Designing a minibinder against a Gfo/Idh/MocA family protein

Our target is a Gfo/Idh/MocA family protein from Pseudomonadota, possibly just one domain of it. The site is an exposed strand edge with helices and loops on either side. Every structure and every effect on binding described here is computed rather than measured.

Here is the target: MTSDAVRIGVAGLGRAFMLMLPTFCADTRVRLVACAAPRAESRDAFEAEFGGTGYSDVEAMAADPEVEAIYVATPHQMHAEHVE

And here is the 88-residue starting minibinder: MKLKKLEIYVFDSEEERMNFLLELPKGSKAVAFSFEEILEEMNKYRSAFRGVDEIEGIFLIEKDGKRIIIITARKKNKPALLIFIFEN

Predicted complex (target, then binder):
Amino acid sequence: MTSDAVRIGVAGLGRAFMLMLPTFCADTRVRLVACAAPRAESRDAFEAEFGGTGYSDVEAMAADPEVEAIYVATPHQMHAEHVE
Amino acid sequence: MKLKKLEIYVFDSEEERMNFLLELPKGSKAVAFSFEEILEEMNKYRSAFRGVDEIEGIFLIEKDGKRIIIITARKKNKPALLIFIFEN
Repeated sequence: MTSDAVRIGVAGLGRAFMLMLPTFCADTRVRLVACAAPRAESRDAFEAEFGGTGYSDVEAMAADPEVEAIYVATPHQMHAEHVE
Repeated sequence: MKLKKLEIYVFDSEEERMNFLLELPKGSKAVAFSFEEILEEMNKYRSAFRGVDEIEGIFLIEKDGKRIIIITARKKNKPALLIFIFEN
């Protein structure tokens, strides 16, 4: 139960990230340490609220040794029944 | 890559899903994939998504030469996970 917090980098700072955010922030077993998003405004807001490092692309974030796992937030809800 | 294992879990709450996720063995390295590559893999195994209402997000982890794709989803309006383990 007690272990180092999992350090997460988030790819995509849109709706899916915002829906998941309360869960990420409420649990001390995870920490948001990086984000990847195309807009500097989005990265700056992330850094101001959570700290960490903003990247313009996912590959740069993946190279960051602080990042243990990458969460890719889908750009909008995907319904499985529409995948046909 | 070759799919070695697929696990599907449904939870009664977000908290139970998060507890399960955090008890999984930690990956050795974060992995970057294009979203389109991930969608192509998911579509190859689309029968596994039967009964899934919605796909929320995807964790990407590499450990011991295996690619692990963990999909957070909703099934019958409950939190769910689909865990794909691939080998090279």

The binder's second strand pairs with that edge, I58 and L60 making backbone hydrogen bonds to target V72 and I70. Its first helix meets target R29 and V30, a loop runs past target V67 to I70, and its second helix reaches target P75 and M78. Each step edits the current lead, the best design so far, and is compared with it. Edits always name binder residues.

We begin with L60F. Besides its backbone bond to target I70, the leucine packs against target V72. Computed binding is essentially unchanged. Phenylalanine keeps both interactions, so there seems to be room for a larger nonpolar group but no reward for it. The starting design remains the current lead.

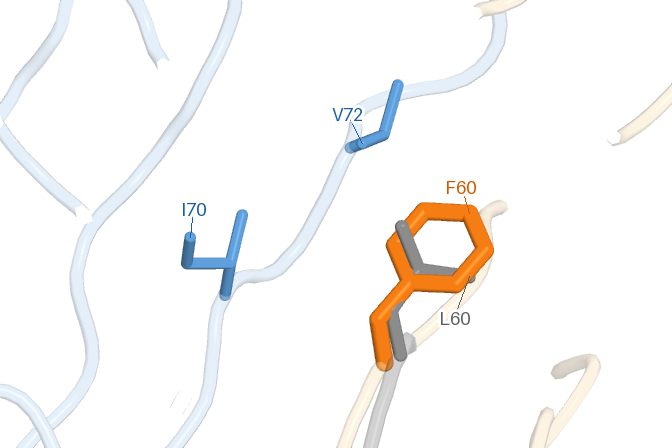
L60F beside target I70 and V72, with the old side chain gray, the new one orange and the target's residues blue. These views use one predicted model apiece and draw its polar contacts as dashes; the description keeps to bonds found in a majority of the models.

Next comes E54V, in the same strand, where the glutamate has no lasting contact with the target. The variant underperforms in silico and cannot be placed on the target with confidence. Valine usually suits a strand, and the contacts offer no explanation.

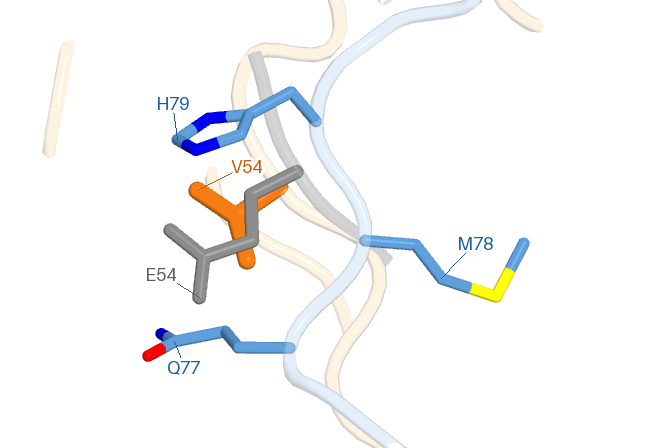
E54V with target Q77, M78 and H79.

P25L changes a proline in the first helix that makes no steady target contact. The modelled interaction gets much stronger. Leucine packs against target V6 and A69, while binder G27 and K29 gain backbone hydrogen bonds to target E68. The likely reason is that leucine covers a nonpolar patch and, by restoring the backbone NH that proline lacks, helps settle the helix and following loop. This design becomes the current lead.

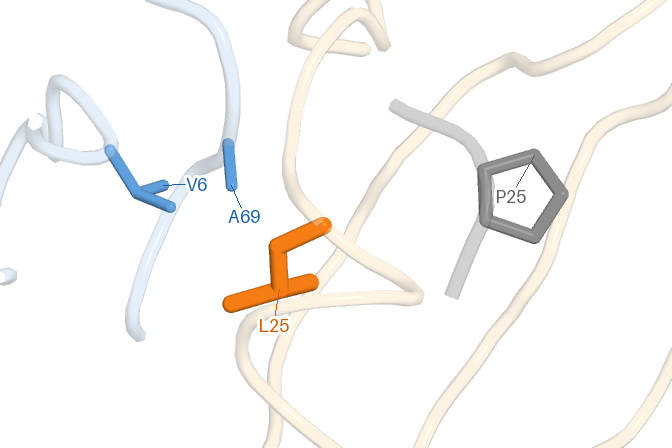
P25L with target V6 and A69, the old binder superimposed on the new pose.

In that loop we try A32L, replacing an alanine that rests against target E59. Computed binding goes down. Leucine reaches target V58 as well, but binder G27 and A30 lose backbone bonds to target E68 and V67. The extra bulk may lever the loop out of position.

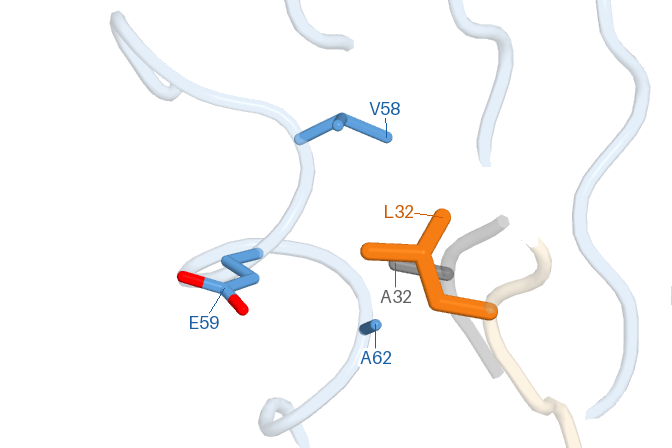
A32L with target V58, E59 and A62.

Now consider L60Y. In the current lead, this leucine bonds to the backbone of target I70 and packs against I70 and V72. The edit is computed to be unfavorable. Tyrosine only grazes I70, and the backbone bond is gone. Since phenylalanine was tolerated, though in an earlier background, the likely problem is the hydroxyl, which is costly to bury among nonpolar side chains.

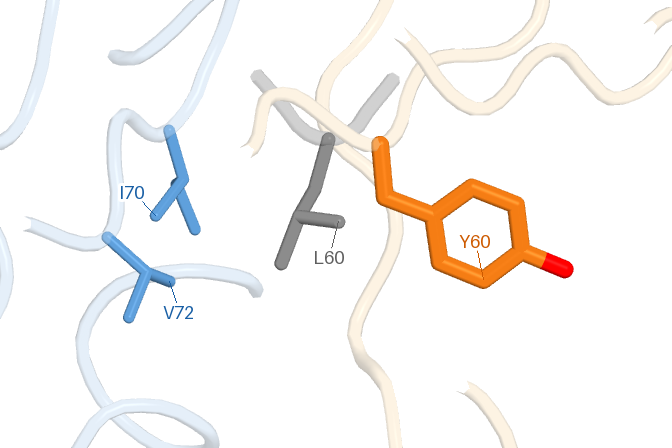
L60Y with target I70 and V72.

The next step combines A32L/F35S. The alanine touches target E59, and the phenylalanine, in the second helix, lies on target P75, Q77 and M78. The result is a poorer predicted binder, and the pose shifts. L32 meets target V58, E59 and A62, while S35 holds no contact. Losing the ring's packing could matter, but A32L underperformed alone, so we cannot single out the serine.

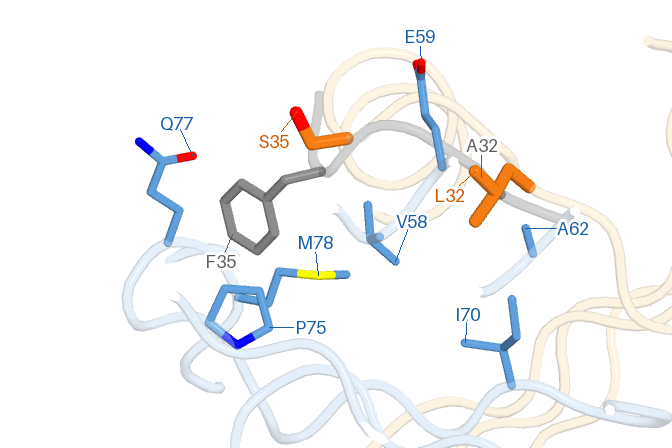
A32L/F35S with target V58, E59, A62, I70, P75, Q77 and M78.

With A30N we edit a loop alanine that nestles against target V67, A69 and I70 and bonds to the backbones of V67 and E68. The modelled interaction gets weaker. Asparagine keeps much of this and reaches target A62, but binder G27, S28 and K29 lose hydrogen bonds to target E68. A larger, polar group probably disturbs the loop's close fit.

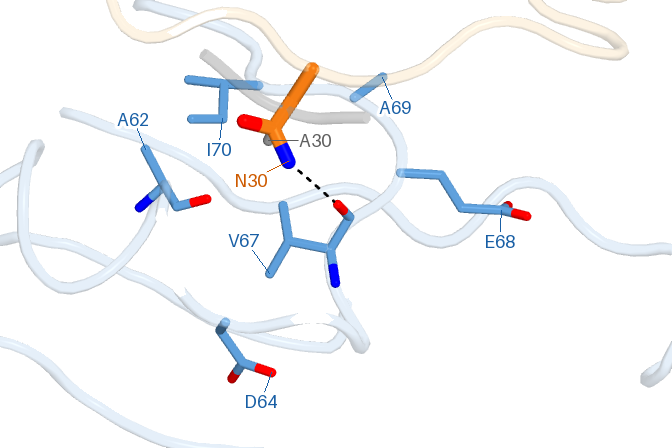
A30N with target A62, D64, V67, E68, A69 and I70.

Then we have L39K/L60Y. L39, in the second helix, packs on target M78, and L60 sits against target I70 and V72. This pair underperforms in silico. Lysine trades its position's M78 contact for a salt bridge to target E81, and tyrosine again only brushes I70. The salt bridge does not rescue the tyrosine, and the lysine's own effect stays unknown.

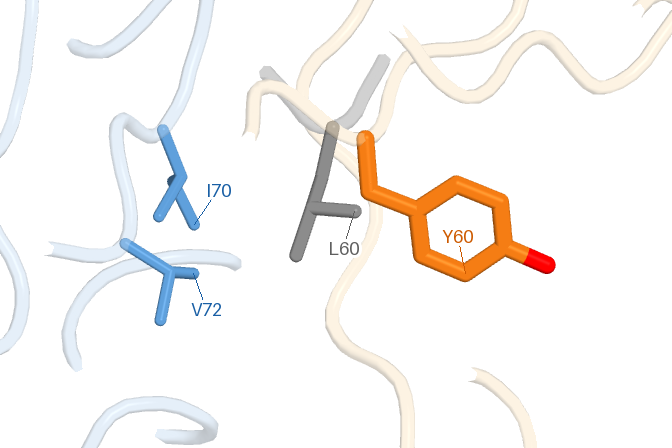
L60Y with target I70 and V72.

G27N replaces a loop glycine whose backbone bonds to target E68. Predicted binding holds about level. Asparagine preserves the bond, plausibly because it needs no side chain and asparagine can adopt many of glycine's backbone shapes. The current lead stays as it is.

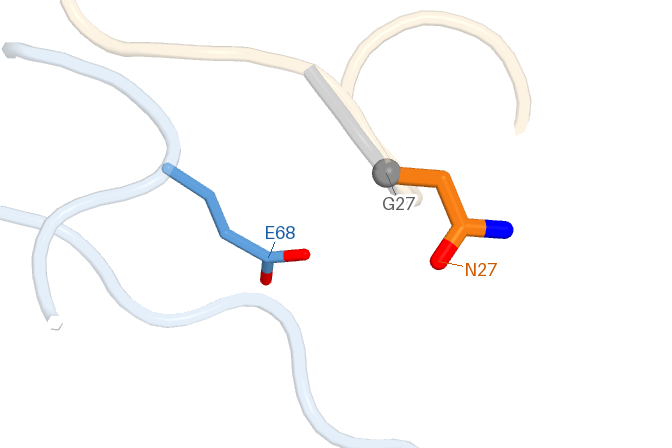
G27N with target E68.

Back in the first helix, L22R replaces a leucine lying against target V6, R29 and V30. Computed binding goes down sharply. Arginine forms a salt bridge with target D27 and still touches R29 and V30, but loses V6. Putting a positive charge on a nonpolar patch, beside the target's own arginine, probably costs more than the salt bridge returns.

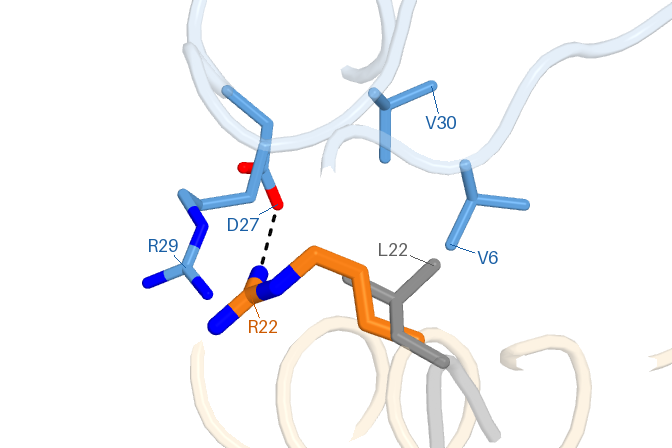
L22R with target V6, D27, R29 and V30.

We turn to F35R/F59L. F35 covers target P75, Q77 and M78, while F59, in the pairing strand, packs on target Y71. Together they outperform the current lead in silico. R35 keeps only P75, whereas L59 touches both target F24 and Y71. Elsewhere, binder K29 gains contacts with target P65 and V67, and binder E54 with target H79. Leucine may fit better among the aromatic rings, although this step cannot divide the credit. Both edits are carried forward.

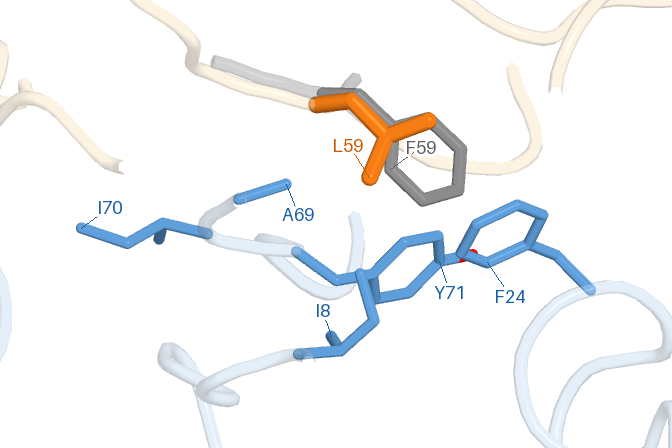
F59L with target I8, F24, A69, I70 and Y71.

E56D shortens a strand glutamate that makes backbone hydrogen bonds with target Y71 and T74. The modelled interaction is about as strong as before. Aspartate keeps those bonds and the same charge, so side-chain length seems to matter little. We keep the glutamate.

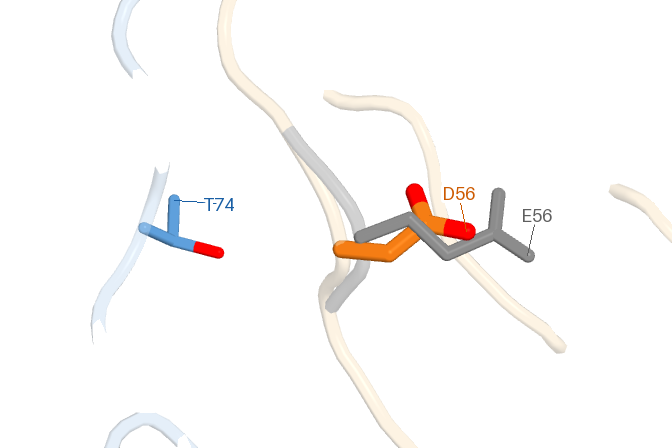
E56D with target T74.

Further along the strand is I58A, at an isoleucine paired with the backbone of target V72. This variant is a poorer predicted binder. The backbone bond survives, but binder E54 and I55 lose interactions with target H79 and T74. Alanine favors strands less than isoleucine and fills less space, so it may support this stretch less well.

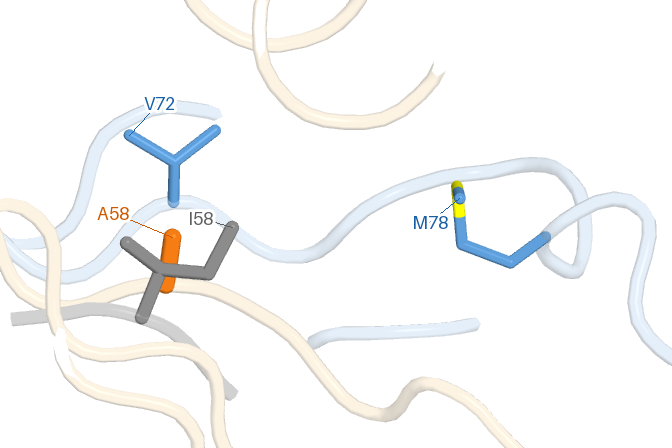
I58A with target V72 and M78.

F49P/R50K alters the end of the second helix and the loop after it, where neither residue steadily touches the target. The pair is computed to be strongly unfavorable. The new residues make no steady contact either, yet distant binder K29 loses its hold on target A62, D64 and P65. Proline may distort the helix and so the wider fold, but the two edits are not tested separately.

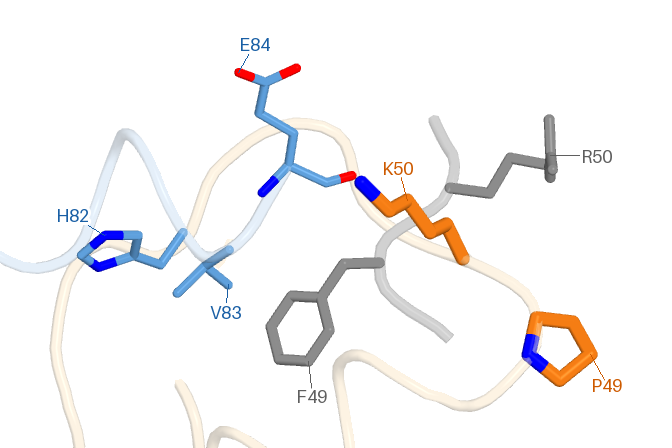
F49P/R50K with target H82, V83 and E84.

I55S replaces a strand isoleucine that packs on target T74 and makes a backbone bond with it. Computed binding hardly moves. Serine instead bonds to the backbone of target M78, while binder L39 loses its packing on M78. Gains and losses may cancel, and the edit is not kept.

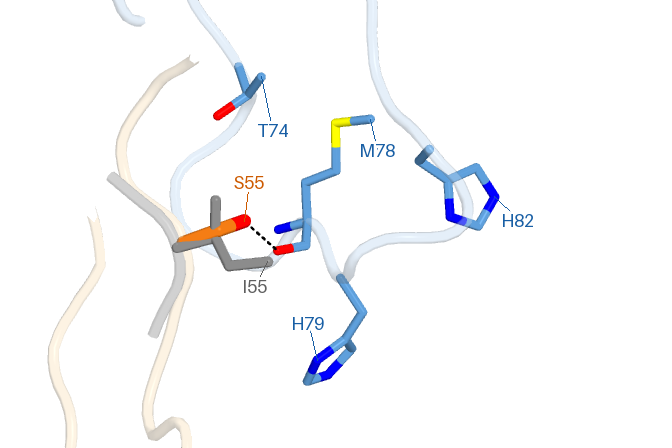
I55S with target T74, M78, H79 and H82.

In the third strand we try T72Q. The binder's threonine bonded to target Y71 at the start, but has no steady contact in the current lead. Computed binding goes up. Glutamine packs against target F24, and binder I38 picks up target M78. The longer side chain probably spans a gap to the ring that threonine cannot. This becomes the current lead.

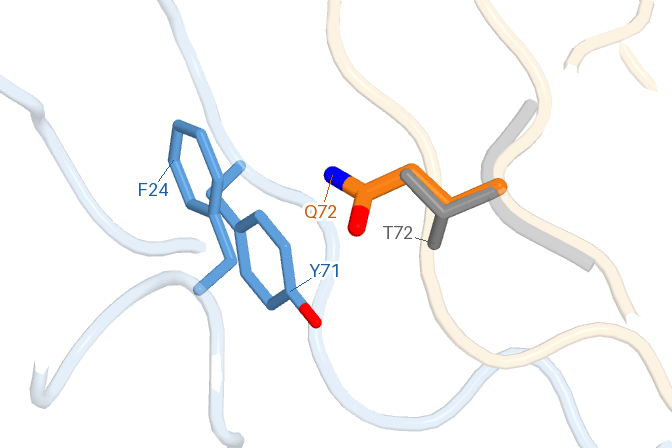
T72Q with target F24 and Y71.

L59F restores the original residue where leucine packs on target F24 and Y71. The modelled interaction gets weaker. Phenylalanine touches both rings too, but binder L21 and L25 lose target F24, and binder M18 loses target D27. The bulkier group may crowd the first helix away. This isolates leucine's advantage in this background, while the contribution of R35 remains untested. L59 stays.

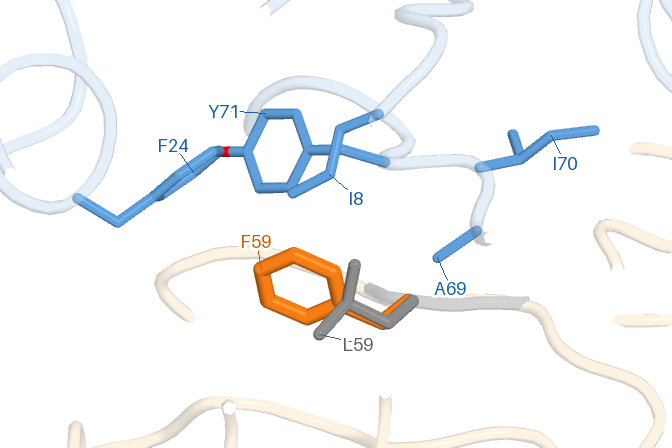
L59F with target I8, F24, A69, I70 and Y71.

The best design overall therefore carries P25L/F35R/F59L/T72Q. It is a far better predicted binder than the start, and its interface is modelled with confidence.

Here is its sequence: MKLKKLEIYVFDSEEERMNFLLELLKGSKAVAFSREEILEEMNKYRSAFRGVDEIEGILLIEKDGKRIIIIQARKKNKPALLIFIFEN

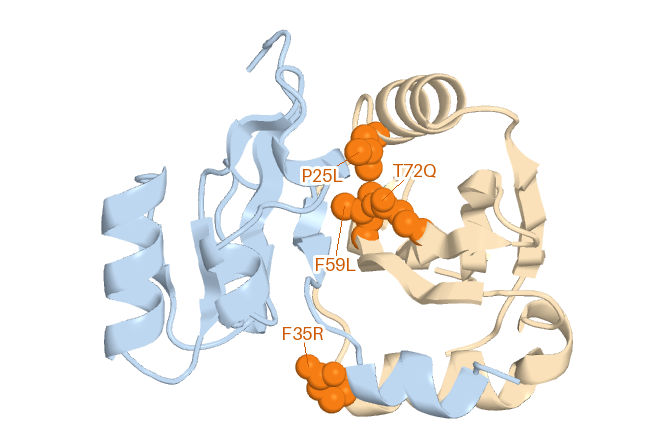
The whole final complex, with the target pale blue, the binder pale orange and the side chains that differ from the start as orange spheres.

So what does this target want? The predictions favor backbone pairing with target I70 and V72, supported by a strand-forming residue such as isoleucine at binder position 58 and by leucine or phenylalanine at 60. They favor a binder loop lying close along target V67 and E68, with small alanines at 30 and 32.

They also favor covering the nonpolar surface around target V6 and F24. Leucines at binder positions 22, 25 and 59 and glutamine at 72 suit this region, with M18 and L21 joining in on F24. At the rim of the final model, binder E15 and N19 engage target R29, while binder I38, L39, M42 and F49 pack on target M78 and H82. Binder positions 27, 55 and 56 tolerate the polar replacements tried.

The predictions argue against arginine at binder position 22, proline at 25, larger side chains at 30 and 32, valine at 54, alanine at 58, phenylalanine at 59, tyrosine at 60 and the F49P/R50K pair. Neither new salt bridge comes with a computed gain, so what the models favor here is well-fitted packing around an intact backbone pairing.